Researcher: The target is an Smr domain-containing protein from a marine sediment metagenome.

Target sequence: MISKDYHGYPLNDAIDDLNRIIGEVRMSGRAEYAEFITGFGVIRAAFFSALKTYGLNPSYKIGNEGIIIVVIE

Starting nanobody, numbered sequentially along the chain: QVQLVETGGGLVQAGGSLRLSCAASGNISAIVDMGWFRQAPGKQRELVAAIFSNGITVYADSVKGRFTISRDNTKGSVYLQMNSLKPEDTAVYYCAAVLKDSYGKRTRYWGRGTQVTVSS

In silico complex, binder last:
Amino acid sequence: MISKDYHGYPLNDAIDDLNRIIGEVRMSGRAEYAEFITGFGVIRAAFFSALKTYGLNPSYKIGNEGIIIVVIE
Amino acid sequence: QVQLVETGGGLVQAGGSLRLSCAASGNISAIVDMGWFRQAPGKQRELVAAIFSNGITVYADSVKGRFTISRDNTKGSVYLQMNSLKPEDTAVYYCAAVLKDSYGKRTRYWGRGTQVTVSS
């Protein structure tokens, strides 16, 4: 399981880290459940869009929509 | 159930360029993702760049803007164009491919590696 908090990140740094995580997981040959703590602003919107572009199926965590959940594969 | 063979490594002066190639043989139709890793002496193997079946690419921060990954799905080949090389890029570079079987099981395969040495 991957869990990471992006509060306080500049948007570009958060996206760079997301890209690194996706690349590492996909090239590991394993699936990973991830929770990305993004809050409710530009990082959340950018992460959701990027994950869909990767062809993944992100959703918001029930009870805390400041967290994006996804299986990375 | 693939074999991966890297070519194009060597010695180059800082600021120079190299192009790495990786040829896959075997069950190349099952390849979903391909990429390049590197390992410098005394360090862990790290992802350099990856290219996914949908054509999306990712890069390590240290190589962004300098390295370009590309693939030829028909040949099962992946390439790494390395520009503006630095001594810190010195490492053994490994090709990797992830295959997906008919049950959805993913398996990673490695090449033998090719040495890249960047002199100052």

Modeller: All structures and outcomes here are computed predictions, not experimental measurements.

Researcher: The first trial is Asp33Asn, in the binder's CDR1. How does it fare?

Modeller: It is predicted to bind better and becomes the incumbent. Asp33 only grazes the target's Arg26 and Met27, whereas Asn33 hydrogen-bonds to the Arg26 backbone. An amide can donate a hydrogen bond, unlike a charged carboxylate, which may explain the gain. The binder's Arg106 also picks up a salt bridge with target Glu73.

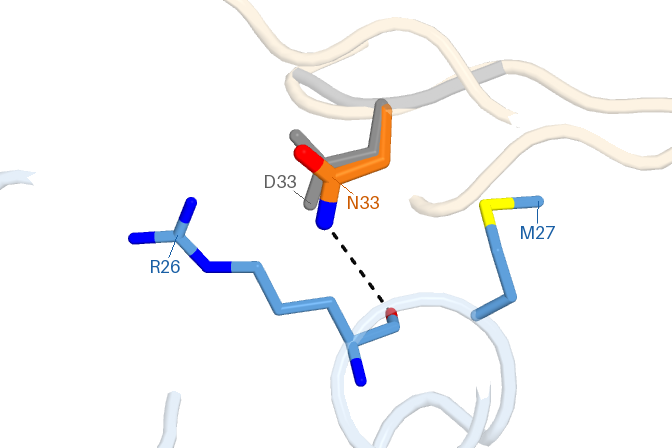
Asp33Asn beside target Arg26 and Met27, with the old side chain gray, the new one orange and target residues blue. Only one of the repeated predictions is pictured each time, with dashes for its possible hydrogen bonds; the description keeps to bonds found in a majority of the models.

Researcher: What about Met34Ile + Asn54Thr, in CDR1 and CDR2?

Modeller: That pair scores below the incumbent. Position 34 skims target Met27 either way, while Thr54 loses the faint contact Asn54 has with target Thr53, Tyr54 and Gly55. Such marginal changes explain little, and neither mutation is isolated.

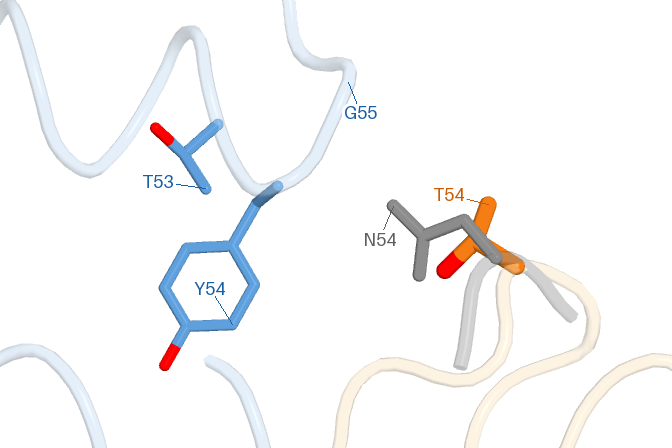
Asn54Thr with target Thr53, Tyr54 and Gly55.

Researcher: Next is Ala30Gly + Ile56Leu + Arg106Lys + Arg108Gln, spanning all three CDRs.

Modeller: Together they are expected to enhance affinity, and all four carry forward. Position 30 stays off the target. In CDR2, Leu56 reaches target Thr53 as well as Tyr54. In CDR3, Lys106 keeps target Gly29 but gives up the Glu73 salt bridge, and Gln108 leaves target Ser28 while retaining the hydrogen bond to the Met27 backbone.

Elsewhere, binder Phe52 gains target Gly23, binder Val58 gains target Asn19, and binder Leu47 loses target Met27. No single mutation can take the credit, but the salt bridge appears dispensable.

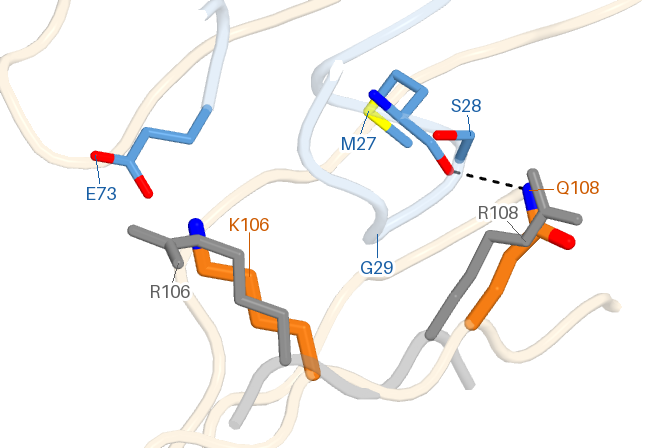
Arg106Lys + Arg108Gln with target Met27, Ser28, Gly29 and Glu73.

Researcher: And Val32Arg + Phe52Leu + Gly55Asp + Gln108Arg?

Modeller: This variant scores far below the incumbent. Binder positions 32 and 55 have no stable contact before or after, and Arg108 regains target Ser28. In CDR2, however, Leu52 loses target Ile22, while the binder's Leu56 and Val58 lose target Thr53 and Tyr54, respectively. Looser CDR2 packing is a plausible cause, though the mutations are confounded.

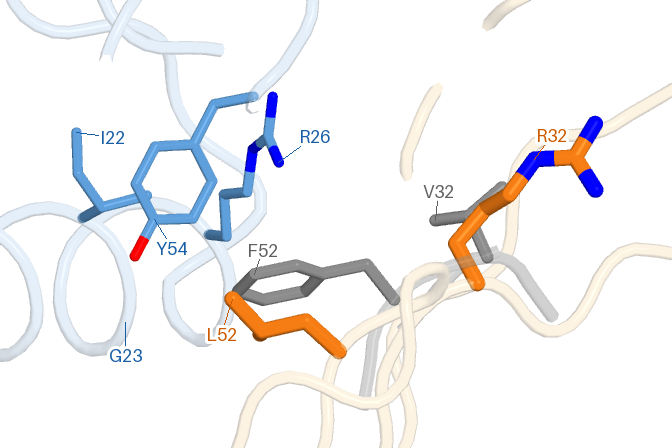
Phe52Leu + Val32Arg with target Ile22, Gly23, Arg26 and Tyr54.

Researcher: What does Ser29Ala do in CDR1?

Modeller: It scores about level with the incumbent, which stays. Neither side chain engages the target, so the hydroxyl seems unimportant. The binder's framework Asp61 stops touching target Asp16, with no evident consequence.

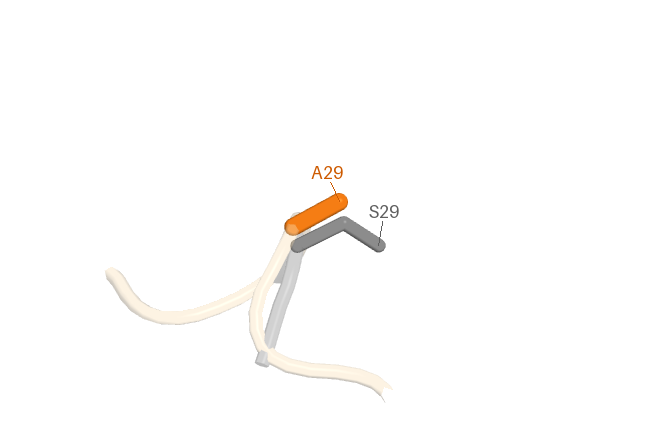
Ser29Ala, with no target residue near enough to draw.

Researcher: How does Phe52Leu do alone?

Modeller: It is predicted to bind far worse. Phe52 lies against the target's helical residues Ile22, Gly23, Arg26 and Tyr54. Leu52 retains only Arg26 and Tyr54, and binder Val58 reaching Gly23 does not compensate. Glycine leaves the helix surface exposed, and a broad, flat ring probably covers it better than a smaller, branched side chain. This mutation could also account for the earlier drop in combination.

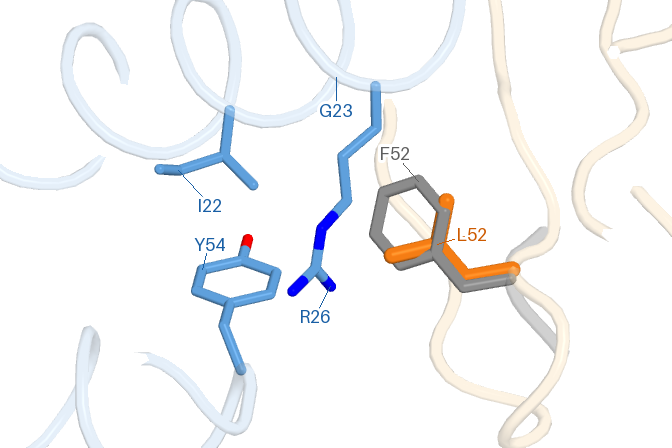
Phe52Leu with target Ile22, Gly23, Arg26 and Tyr54.

Researcher: Then Asn54Asp + Leu56Ile, both in CDR2?

Modeller: The pair scores above the incumbent and replaces it, returning position 56 to its starting residue. Ile56 rests on target Thr53 and Tyr54 just as Leu56 does, while Asp54 gives up the light touch Asn54 has on them. The contacts do not explain the improvement or show which mutation provides it.

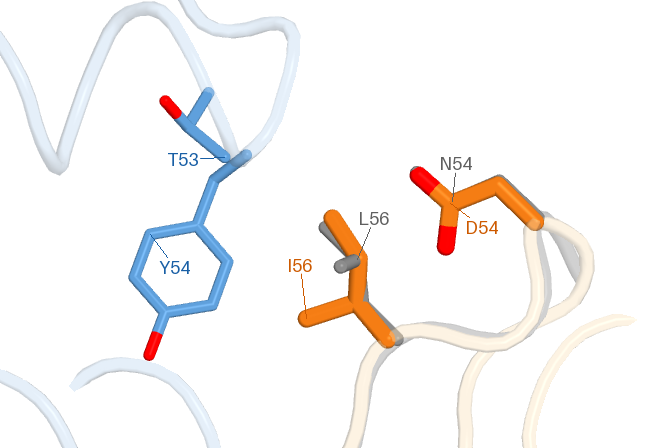
Leu56Ile + Asn54Asp with target Thr53 and Tyr54.

Researcher: What happens with Ile56Asn + Val58Ile + Ala96Gly + Gln108Met?

Modeller: They are expected to reduce affinity sharply. Asn56 trades nonpolar contact with target Thr53 and Tyr54 for a hydrogen bond to the Thr53 backbone. Ile58 adds target Gly23 to Asn19 and Tyr54, and position 96 remains at the fringe of target Met27. Met108 touches Met27 but loses the backbone hydrogen bond. Either that loss or the polar residue at 56 could be costly, and this trial cannot separate them.

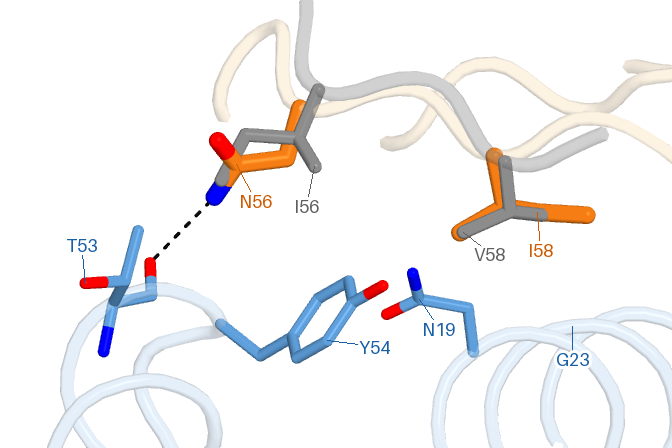
Val58Ile + Ile56Asn with target Asn19, Gly23, Thr53 and Tyr54.

Researcher: And Ala50Phe + Gln108Val, in CDR2 and CDR3?

Modeller: The result falls far below the incumbent, with no reliable binding arrangement from which to read new contacts. In the incumbent, both positions meet target Met27. A ring at 50 may crowd it, and valine's side chain cannot make the hydrogen bond that Gln108 offers.

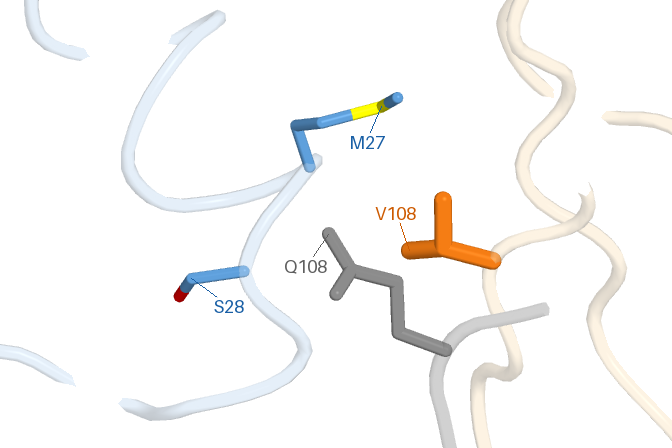
Gln108Val with target Met27 and Ser28.

Researcher: What about Ala50Ile + Phe52Leu + Val98Leu + Gln108Lys?

Modeller: Predicted binding is much worse. Ile50 extends from target Met27 to Gly23 and Arg26, but Leu52 keeps only Arg26. Leu98 touches target Met27 and Gly29 as valine does, and Lys108 meets Met27 without the hydrogen bond.

In the binder's framework, Leu47 loses target Glu24, and Lys64 loses its salt bridge to target Asp16, although Asp61 gains a backbone hydrogen bond there. Phe52Leu is already damaging alone, so the other mutations are hard to judge.

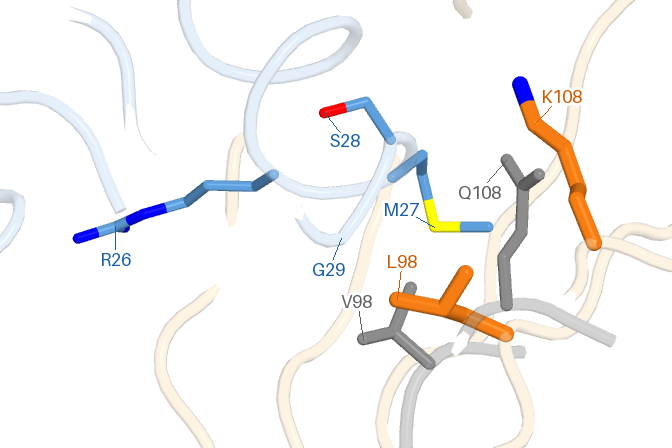
Val98Leu + Gln108Lys with target Arg26, Met27, Ser28 and Gly29.

Researcher: How does Val98Tyr fare in CDR3?

Modeller: It scores far below the incumbent. Val98 touches both Met27 on the target helix and Gly29 in the loop beyond. Tyr98 keeps only Gly29, and binder Lys106 loses its own contact with that glycine. The ring is probably too bulky to nestle beside Met27.

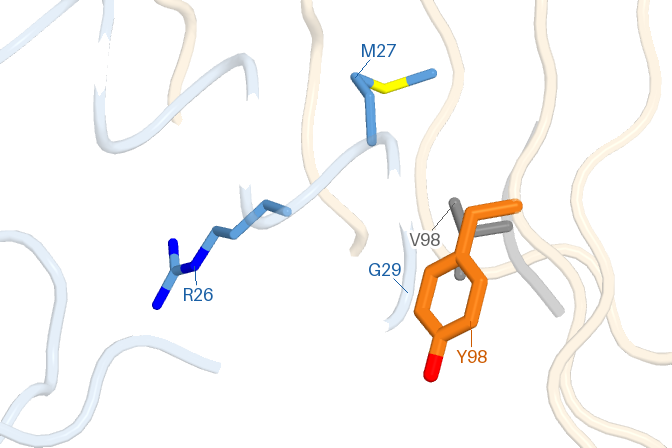
Val98Tyr with target Arg26, Met27 and Gly29.

Researcher: And the charge reversal Asp54Lys in CDR2?

Modeller: That is expected to reduce affinity. Neither residue has a lasting target contact, so direct interactions offer no explanation. Longer-range electrostatics or the shape of the loop may favor aspartate, which would also fit the earlier results at this position.

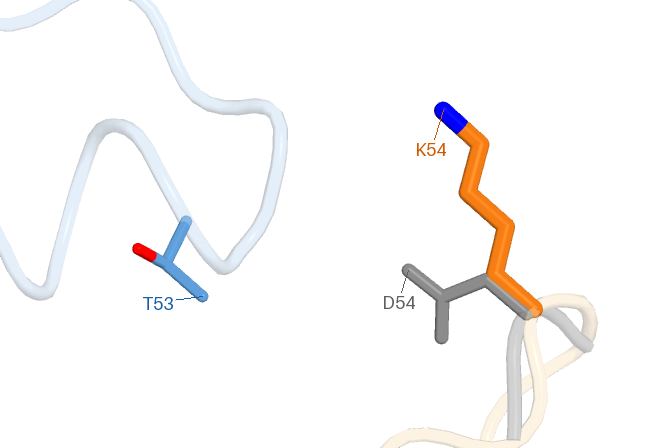
Asp54Lys near target Thr53.

Researcher: What does Asn33Glu + Ala50Ile do?

Modeller: It is predicted to bind far worse, and its placement on the target is too uncertain to interpret. Glutamate replaces the amide that bonds to the target's Arg26 backbone with a longer, charged group, while isoleucine adds bulk where Ala50 meets target Met27. Either could be responsible.

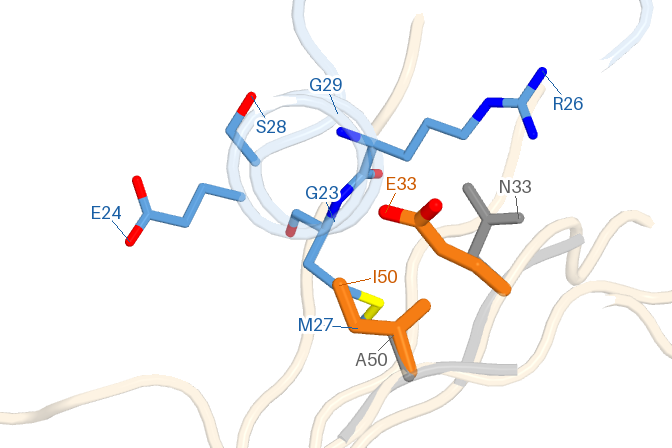
Asn33Glu + Ala50Ile laid onto the incumbent's pose, with target Gly23, Glu24 and Arg26 through Gly29.

Researcher: Next, Ala50Tyr + Val58His + Lys106His + Gln108Leu?

Modeller: This set scores far below the incumbent and yields no trustworthy complex. It alters the binder's contacts with target Met27 at 50 and 108, Asn19 and Tyr54 at 58, and Gly29 at 106. Crowding at 50 and the missing amide at 108 are again suspects, but neither is isolated.

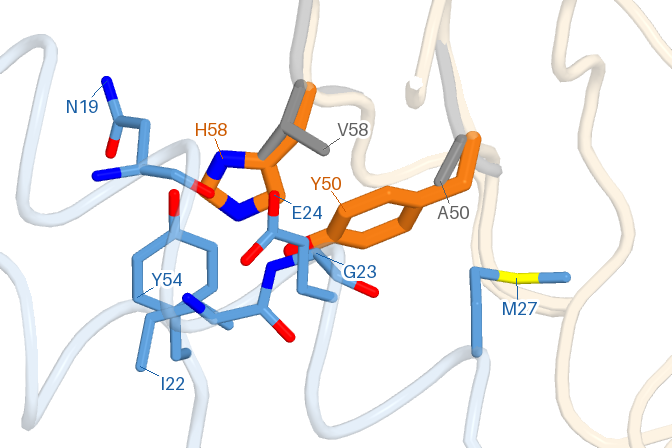
Ala50Tyr + Val58His laid onto the incumbent's pose, with target Asn19, Ile22, Gly23, Glu24, Met27 and Tyr54.

Researcher: What about Phe52Tyr, which adds a hydroxyl?

Modeller: A large loss of affinity is predicted. Tyr52 hydrogen-bonds to the target's Gly23 backbone and keeps Arg26 and Tyr54, but loses the close nonpolar fit against Ile22 and Gly23. Leucine also loses Ile22, suggesting that this site needs a ring with a nonpolar tip, and that a new hydrogen bond cannot make up for poorer packing.

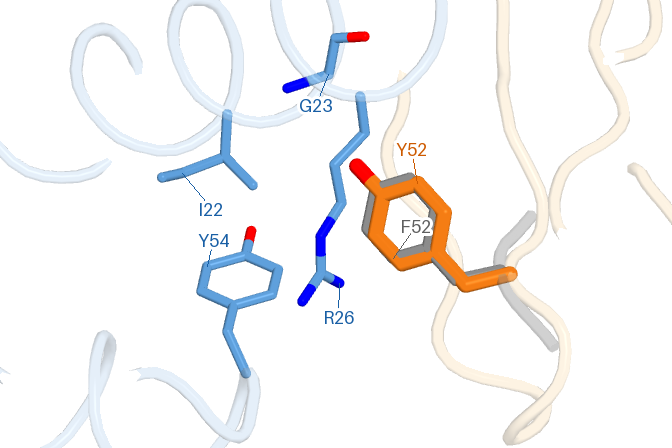
Phe52Tyr with target Ile22, Gly23, Arg26 and Tyr54.

Researcher: And Asn33Tyr in CDR1?

Modeller: It is predicted to bind far worse than the incumbent. Tyr33 leans against target Arg26, but the backbone hydrogen bond is gone. Taken with the aspartate and glutamate variants, this suggests that a short, neutral amide suits the position best.

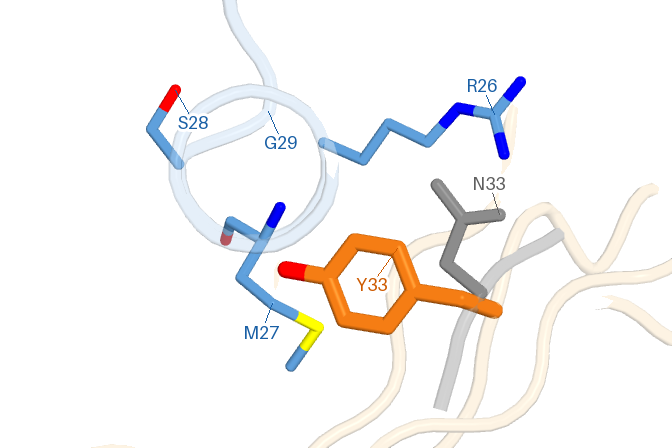
Asn33Tyr with target Arg26, Met27, Ser28 and Gly29.

Researcher: Which design is best overall?

Modeller: The one carrying Ala30Gly + Asp33Asn + Asn54Asp + Arg106Lys + Arg108Gln. It scores far above the starting nanobody, and its predicted interface is confident.

Final sequence: QVQLVETGGGLVQAGGSLRLSCAASGNISGIVNMGWFRQAPGKQRELVAAIFSDGITVYADSVKGRFTISRDNTKGSVYLQMNSLKPEDTAVYYCAAVLKDSYGKKTQYWGRGTQVTVSS

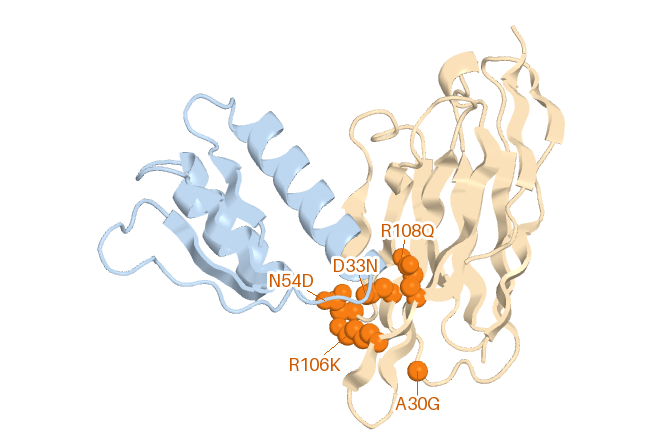
The final complex, with the target pale blue, the binder pale orange and side chains that differ from the start as orange spheres.

Researcher: So what does this target want from a binder?

Modeller: The predictions favor close nonpolar packing on its helices, with hydrogen bonds to the backbone at Arg26 and Met27. Single mutations give the firmest evidence: the binder does best with phenylalanine at 52 over target Ile22 and Gly23, asparagine at 33 for the Arg26 backbone, and compact valine at 98 beside Met27 and Gly29.

Combined mutations more tentatively favor a small residue at 50, aliphatic side chains at 56 and 58 against target Tyr54, and glutamine at 108 for the Met27 backbone. The binder's framework contributes through Phe37 on target Met27, Leu47 on Gly23 and Glu24, and Lys64 paired with Asp16, though these positions are never varied.

The predictions argue against leucine or tyrosine at binder position 52, tyrosine at 33 or 98, and lysine in place of aspartate at 54. Every enlargement of Ala50 also scores far lower, though always alongside other mutations.